# Nanobody mutations at the surface of peptidase M23

The nanobody covers a largely hydrophobic surface of peptidase M23 from Actinomycetes, where strands bearing aromatic and aliphatic side chains meet the N-terminal loop. All structures and binding effects described here are plausible estimates from structure prediction, and none has been measured.

Target: MPRADQVLTAQEGIKLANACTTKKSDPSWHWMGNYGSVYDVVNVANSRGVGVGGLVTIPNASGGGLIPTFMYY

Starting binder: EVQLLESGGGEVQPGGSLRLSCAASGFTFSKSLMSWYRQAPGKQREWVSTIANNGYAIYAESVKGRFTISRDNAKNTLYLQMSSLRAEDTAVYYCAKIAPYVKSLDDLQANVDYWGQGTLVTVKP

Here is the predicted structure of the unmutated complex.
């Protein structure tokens, strides 16, 4: 699980999302780290099939344009 | 219907501690993403902390190391343990149920499904 202050590339986030141990029948919110653009967040979400209904970001939490992200899978 | 009811606010000296509670009903609390927000007089509502249903939490920089968010899924209750309180922490604190999707990355309140009524925390000067 990423540190609360950890910044990930899209590739790192994709690897994290695809290493999931959570059962599809019992999904959970996962901390996905911080990303430099919404494009990176969308690429990670798409890699696991997470739609907008399973995506939450906390805008401005870091103040540097970084995007703290949770996903439901 | 969804209800979020905060309690535990009050007056405290600088350096003091308070624990806020939020009793939740009307939704599956154990599958929710929950947050605390606060609004100081004359300021915009600001994010404080978010906790996932498994207990993993992130915090605003201004409260890291002083505040601890927690949840009891069996009791449908969200908590905020505040310590080392400062005058700048004076605000109305709101429990928030987070919407499961992002409408706008530039609009913090766009991600909140439901707000509680708020509980006032006053840190004496």
């Amino acid at each position: 699980m990423p540190r609360a202050d950890q910044v990930l590339t899209a590739q790192e986030g994709i690897k994290l999302a695809n290493a999931c141990t959570t059962k599809k029948s019992d999904p959970s919110w996962h901390w996905m780290g911080n990303y430099g653009s919404v494009y990176d967040v969308v690429n990670v979400a798409n890699s696991r099939g997470v739609g907008v209904g399973g995506l939450v970001t906390i805008p401005n939490a870091s103040g540097g344009g970084l995007i703290p992200t949770f996903m439901y899978y | 219907e969804v209800q979020l009811l905060e309690s535990g606010g009050g007056e405290v000296q600088p350096g003091g501690s308070l624990r806020l509670s939020c009793a939740a009903s009307g939704f599956t609390f154990s599958k929710s993403l929950m947050s605390w927000y606060r609004q100081a007089p004359g300021k915009q509502r600001e994010w404080v902390s978010t906790i996932a249903n498994n207990g993993y939490a992130i915090y605003a920089e201004s409260v890291k190391g002083r505040f601890t968010i927690s949840r009891d899924n069996a009791k449908n209750t969200l908590y905020l343990q505040m310590s080392s309180l400062r005058a700048e922490d004076t605000a109305v604190y709101y429990c928030a149920k987070i919407a499961p999707y992002v409408k706008s990355l530039d609009d913090l309140q766009a991600n909140v499904d439901y707000w509680g009524q708020g509980t006032l925390v006053t840190v004496k000067p």

Numbering runs sequentially along each chain and follows no antibody scheme. Initially, binder L33 in CDR1 rests against target W29, V56 and F70, while CDR2 covers target W31, F70 and the N terminus. Each mutant is made from, and compared with, the best design so far, called the parent.

## I58→L

The CDR2 mutation I58→L gives a much poorer predicted binder. The isoleucine sits against target A4, W31 and F70, whereas the mutant cannot be placed reliably on the target. The two side chains have the same size and similar hydrophobicity, suggesting that the position of the branch matters.

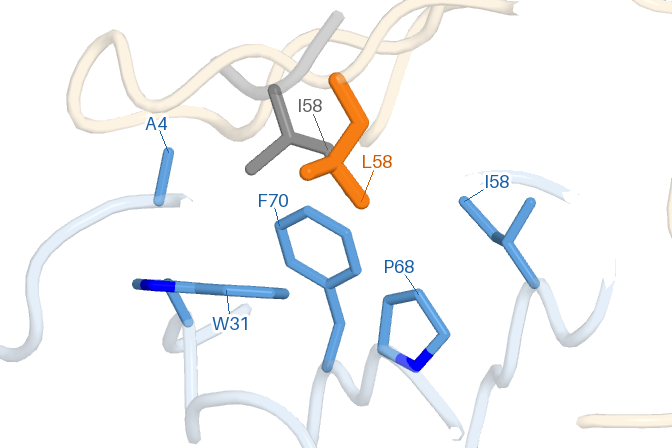
Binder I58→L, with the old side chain gray, the new one orange, and target residues including A4, W31 and F70 blue. Dashes in these pictures mark polar contacts in a single prediction; the text counts only contacts that most of the models share.

## N53→M/Y101→R

With N53→M/Y101→R, the modelled interface deteriorates, and the binding geometry becomes uncertain. Binder N53 in CDR2 hydrogen-bonds to target S28 and the W29 backbone, while Y101 in CDR3 has no consistent partner. Methionine cannot reproduce those bonds, but either mutation could be responsible.

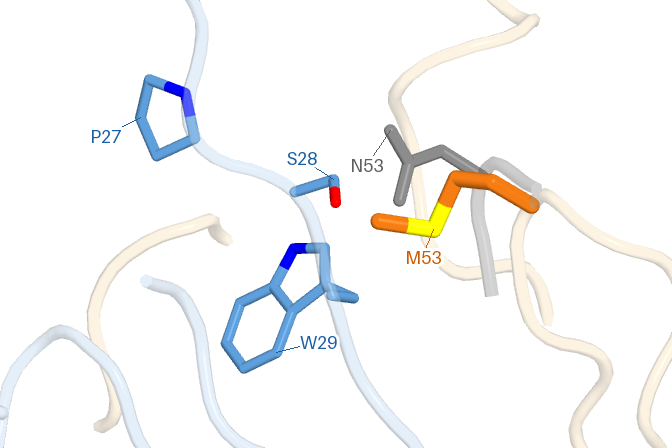
Binder N53→M beside target P27, S28 and W29.

## L105→I

Predicted binding is essentially unchanged by L105→I in CDR3, so the starting design remains the parent. Leucine grazes V38 on a target helix, and isoleucine leans on nearby V42, apparently an even exchange of hydrophobic contacts.

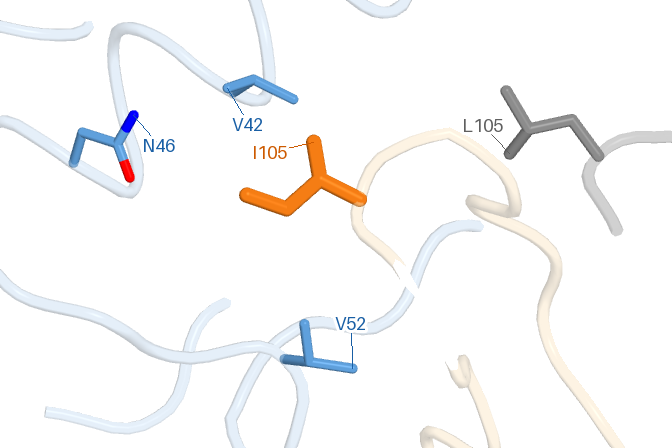
Binder L105→I near target V42, N46 and V52, with the old binder superimposed on the new pose.

## Y56→F/P100→G

The Y56→F/P100→G mutant is a better predicted binder and becomes the parent. In CDR2, phenylalanine gives up the tyrosine's hydrogen bonds to target W31 and the P2 and A4 backbone, but lies against M1, A4 and W31. In CDR3, proline's packing against target W29 and G53 gives way to light glycine contacts with W29 and the V52 to V56 stretch.

Binder K31 also gains a hydrogen bond to the target P27 backbone and binder Q109 reaches target P59, while binder A52 leaves target W29. A less polar ring or a more flexible loop could explain the gain, and their effects cannot be separated here.

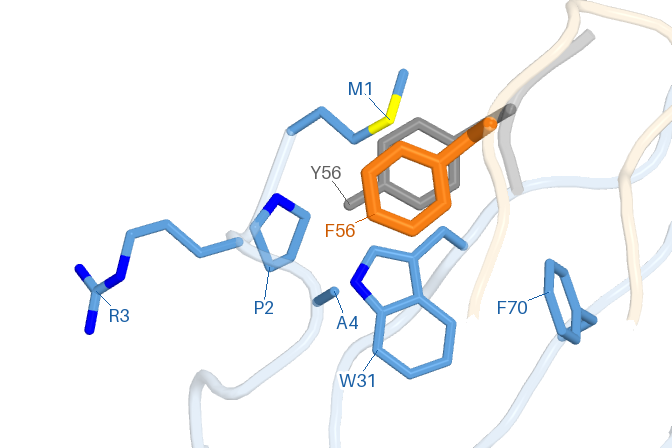
Binder Y56→F among target M1, P2, A4 and W31.

## T50→D

The modelled interface deteriorates sharply with T50→D in CDR2. Threonine contacts target I58 and F70, and no convincing complex emerges with aspartate. Burying a charge against these hydrophobic side chains is a likely cause.

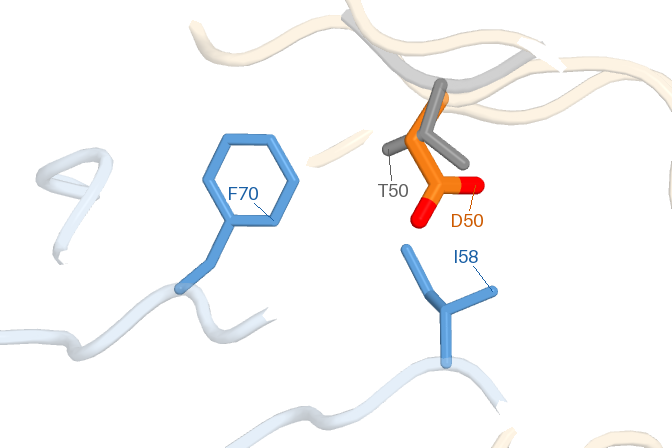
Binder T50→D next to target I58 and F70.

## F56→M

F56→M also yields a far poorer predicted binder. The parent's ring meets target M1, A4 and W31, but the mutant's placement is uncertain. Flexible methionine is probably a poor substitute for a flat, rigid packing surface.

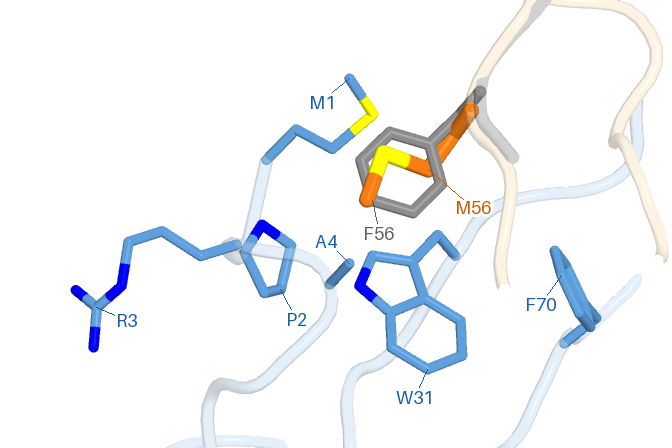
Binder F56→M with target M1, A4, W31 and F70.

## L105→F

The L105→F mutant is predicted to bind about as well as the parent and is not retained. Phenylalanine keeps the leucine's contact with target V42 and adds V52 and L55, while binder Q109 loses target P59. Broader hydrophobic contact here brings no evident net benefit.

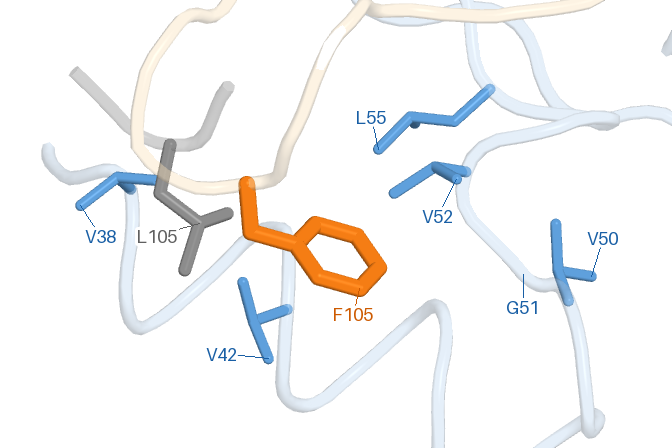
Binder L105→F near target V38, V42, V52 and L55.

## I98→L

With I98→L in CDR3, the modelled interface improves, and the mutation is carried forward. Leucine only brushes target V56, against which isoleucine packs. Further along the loop, however, binder Y101 gains contact with target L55 and T57 and a hydrogen bond to T57, although the binder L108 backbone loses its bond to that residue. The benefit may therefore be indirect, arising from how CDR3 settles.

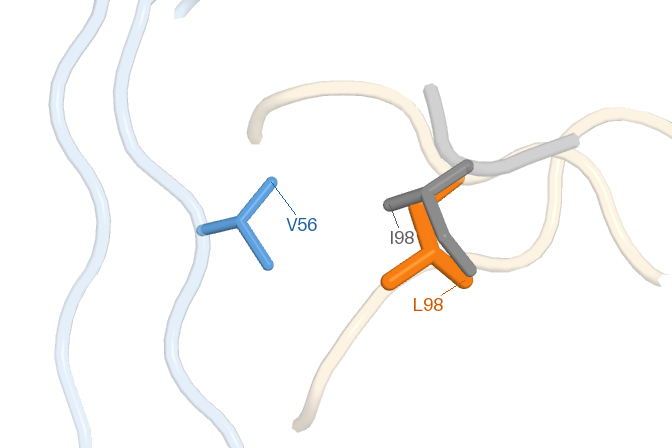
Binder I98→L beside target V56.

## I58→L

Repeated in the current parent, I58→L gives a poorer predicted binder. Leucine touches the same target residues as isoleucine: A4, W31 and F70. Binder Y101 loses packing against target V52 and T57 and a hydrogen bond to T57, while binder F56 reaches target F70 and binder L108 regains its backbone bond. The altered branching may shift the binder enough to affect CDR3.

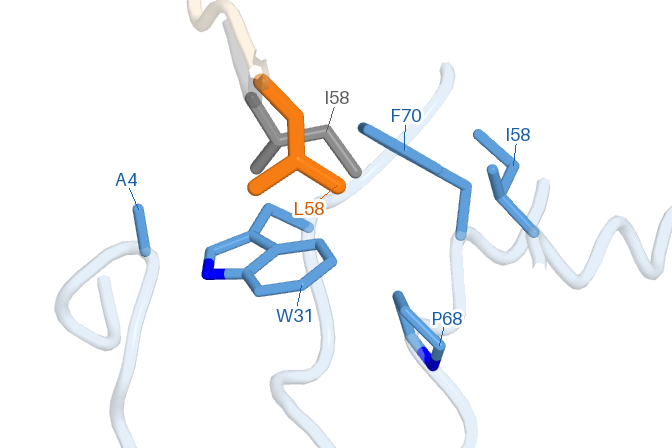
Binder I58→L amid target A4, W31, P68 and F70.

## F56→P

F56→P makes the modelled interface deteriorate. Proline retains target A4 and W31 but no longer reaches M1. Binder K31 also loses its hydrogen bonds to target P27 and W29, and binder Y101 its packing against target T57. Proline's small ring seems to replace the aromatic one only in part.

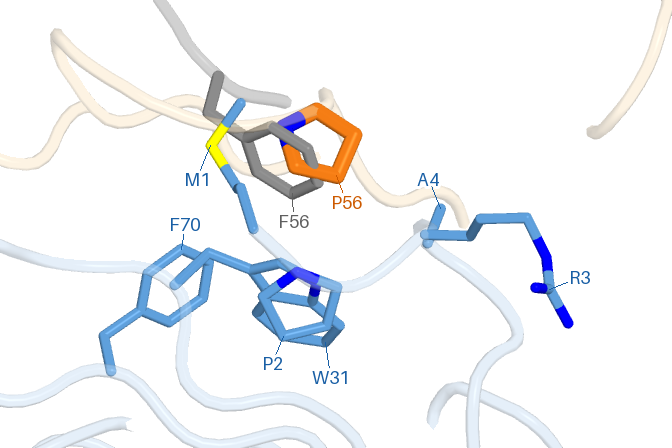
Binder F56→P facing target M1, A4 and W31.

## Y101→M

Y101→M makes little difference to predicted binding, and the parent stays. Methionine lacks the tyrosine's packing against target V52, L55 and T57 and its hydrogen bonds to T57, but the main-chain bonds to V52 and L55 persist. Binder L108 recovers its bond to target T57 as binder L105 leaves target L55. At position 101, the backbone appears to matter more than the ring.

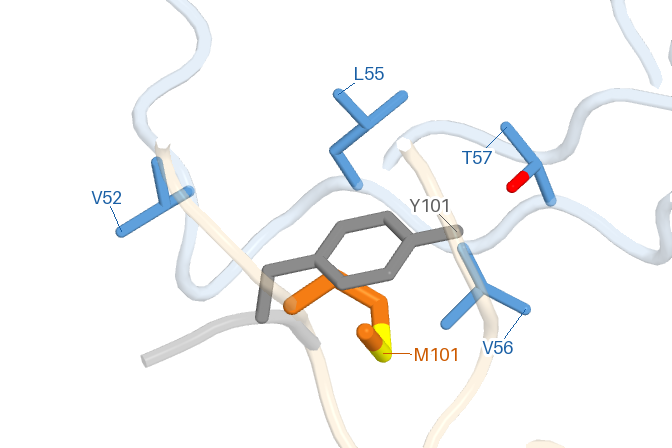
Binder Y101→M alongside target V52, L55, V56 and T57.

## T50→I

The T50→I mutant is a poorer predicted binder. Threonine contacts target F70 in this parent; isoleucine adds target I58, and the binder's own I58 gains target P68. These added contacts do not explain the decline. Together with the aspartate result, it suggests a preference for a small, uncharged residue.

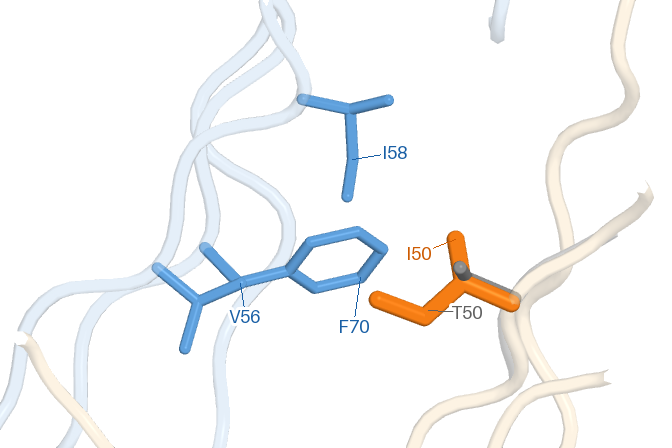
Binder T50→I near target V56, I58 and F70.

## K31→I/I58→V

Combining K31→I in CDR1 with I58→V in CDR2 produces a much poorer predicted binder. Position 31 keeps its backbone bond to target W29 but loses the salt bridge to target D26 and the hydrogen bond to the P27 backbone. Valine still touches target A4, W31 and F70, while binder Y101 loses packing against target L55 and T57 and a bond to T57. The missing charge pair may contribute, but this mutant does not isolate it.

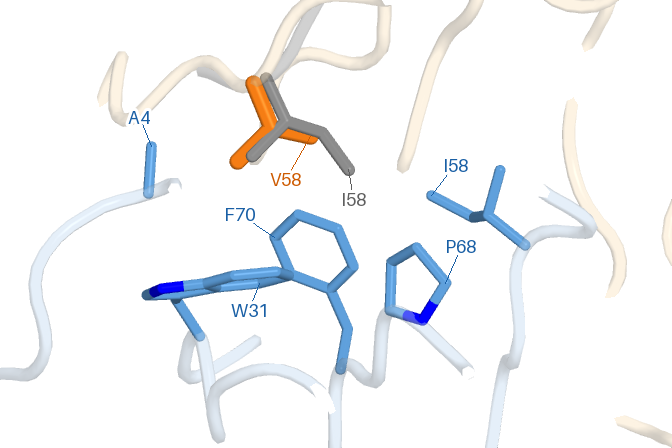
Binder I58→V with target A4, W31 and F70.

## N53→F/F56→I

The modelled interface deteriorates greatly with N53→F/F56→I, leaving no dependable arrangement of the two proteins. The mutations remove both the amide that bonds to the target W29 backbone and the ring that covers target M1, A4 and W31. Either loss could account for the result.

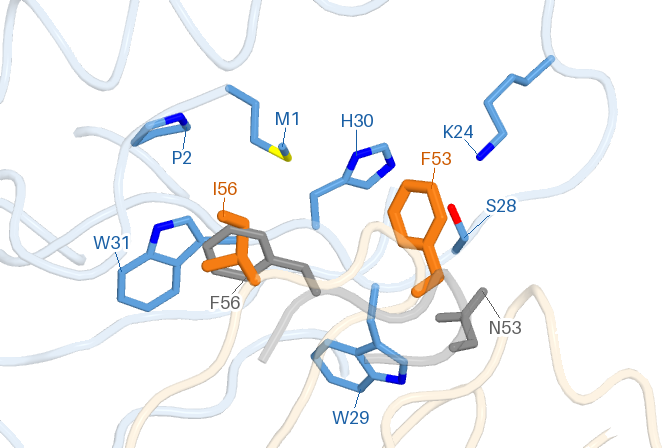
Binder N53→F/F56→I near target M1, S28, W29 and W31.

## Y101→G

Y101→G gives a better predicted binder, which becomes the parent. The tyrosine's side-chain contacts with target V52, L55 and T57 disappear, yet glycine preserves the main-chain bonds to V52 and L55. Binder L108 gains a backbone bond to target T57 and packing against target I67. Binder K31 loses its bond to target W29, and binder L105 its contact with target L55.

Since methionine also restores the L108 bond without a net gain, that bond alone is an unlikely explanation. Glycine's small size and flexibility may let CDR3 fit more comfortably.

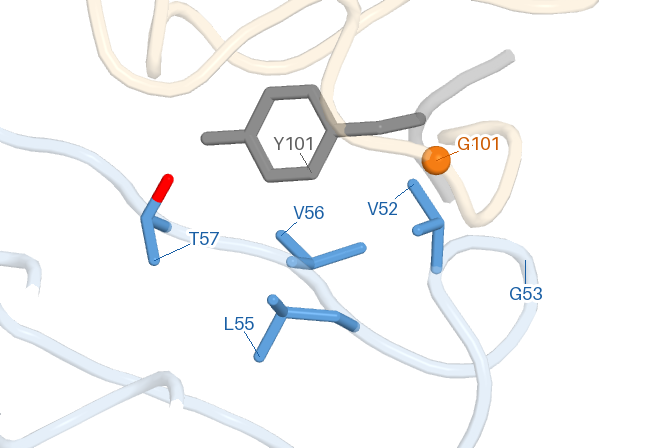
Binder Y101→G beside target V52, G53, L55 and T57.

## L33→I

The modelled interface neither improves nor deteriorates appreciably with L33→I in CDR1, and the mutation is not kept. Both isomers contact target W29, V56 and F70. Binder L98 and Q109 gain packing against target V56 and P59, respectively, while binder I58 loses target A4. This site seems to tolerate either branching pattern.

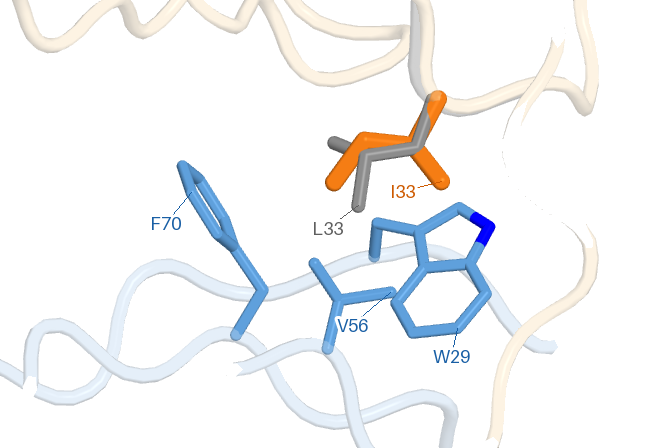
Binder L33→I against target W29, V56 and F70.

## F56→V

A far poorer predicted binder results from F56→V. Valine keeps target M1 and W31 but loses A4, and binder L105 parts from target V38. As with the other nonaromatic replacements, hydrophobicity alone appears insufficient here.

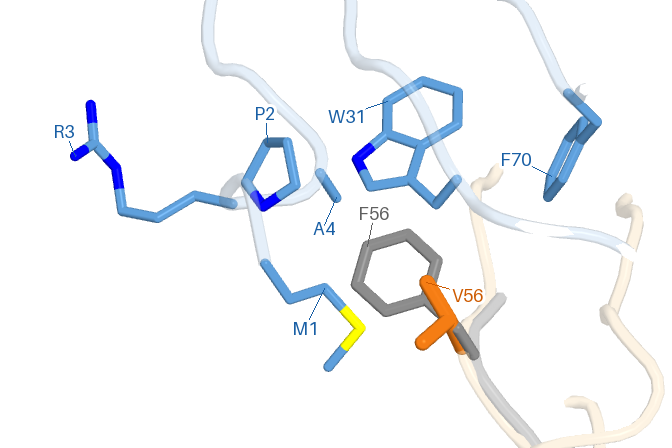
Binder F56→V among target M1, A4, W31 and F70.

## A99→Y

With A99→Y in CDR3, the modelled interface deteriorates. Alanine and tyrosine alike only skim target V56. The backbones of binder K31 and G100 gain bonds to target W29 and G53, respectively, and binder Q109 replaces L108 against target P59. These contacts offer no clear reason for the decline.

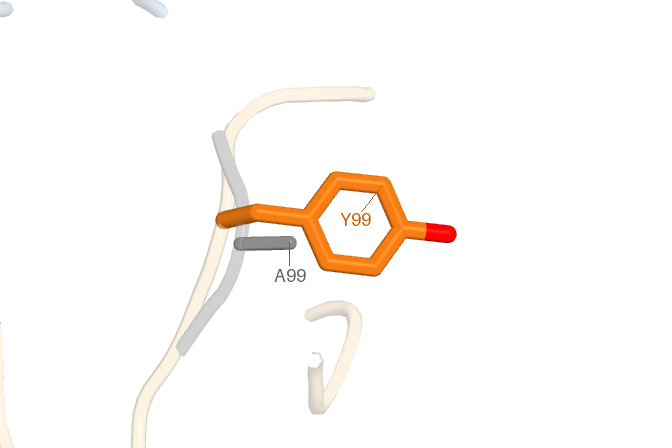
Binder A99→Y, with no target residue near enough to be shown.

## I58→V

On its own, I58→V makes a much poorer predicted binder. Valine retains target A4, W31 and F70, so the contact partners do not explain the loss, although a shorter side chain may fill the space less snugly. This mutation could also account for much of the decline with K31→I/I58→V.

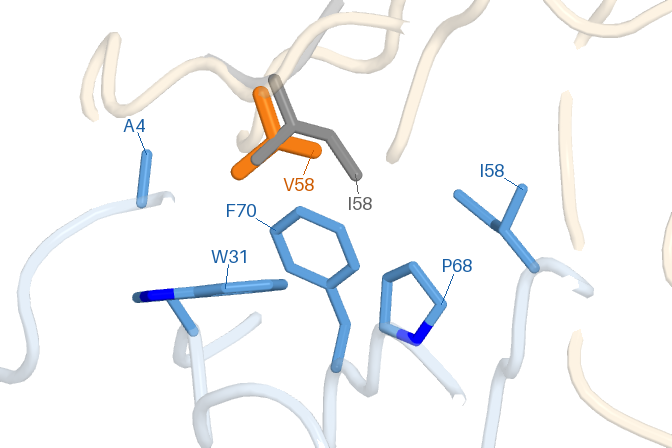
Binder I58→V amid target A4, W31, P68 and F70.

## The resulting design

The best design carries Y56→F/I98→L/P100→G/Y101→G. It is a far better predicted binder than the starting nanobody, and its interface is modelled with confidence.

Final binder: EVQLLESGGGEVQPGGSLRLSCAASGFTFSKSLMSWYRQAPGKQREWVSTIANNGFAIYAESVKGRFTISRDNAKNTLYLQMSSLRAEDTAVYYCAKLAGGVKSLDDLQANVDYWGQGTLVTVKP

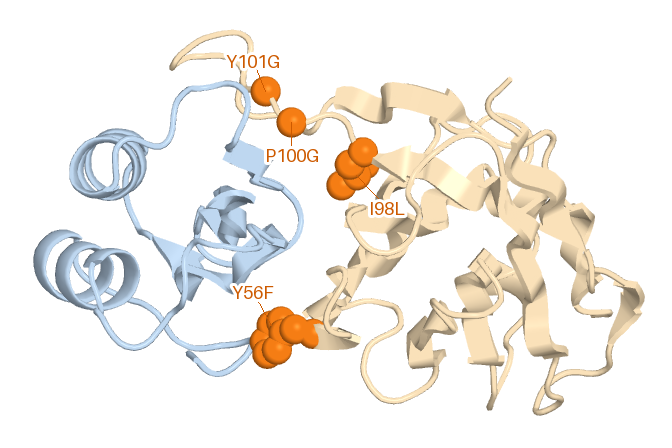
The final complex, with the target pale blue, the binder pale orange, and side chains that differ from the start as orange spheres.

## What this target wants from a binder

The predictions favor a closely fitted CDR2 over target A4, W31 and F70. They prefer isoleucine at binder position 58, an aromatic ring at 56, and small, neutral threonine at 50. Binder position 33 accepts leucine or isoleucine against target W29, V56 and F70, while framework W47 covers target I58 and A61.

Among the polar contacts, binder K31 pairs with target D26 and binder N53 bonds to the target W29 backbone. Both seem worth keeping, although neither is mutated alone.

In CDR3, the predictions favor main-chain hydrogen bonding, from binder G101 to target V52 and L55 and from binder L108 and A110 to target T57. Binder L108 also lies against target V38, P59 and I67. Leucine at 98 and glycine at 101 each improve the modelled interface, whereas glycine at 100 is supported only together with Y56→F. Binder position 105 tolerates leucine, isoleucine or phenylalanine.

The predictions disfavor leucine or valine at binder position 58, the nonaromatic replacements tried at 56, aspartate or isoleucine at 50, and tyrosine at 99. On this surface, side-chain shape and backbone fit appear to count for more than added hydrophobic contact.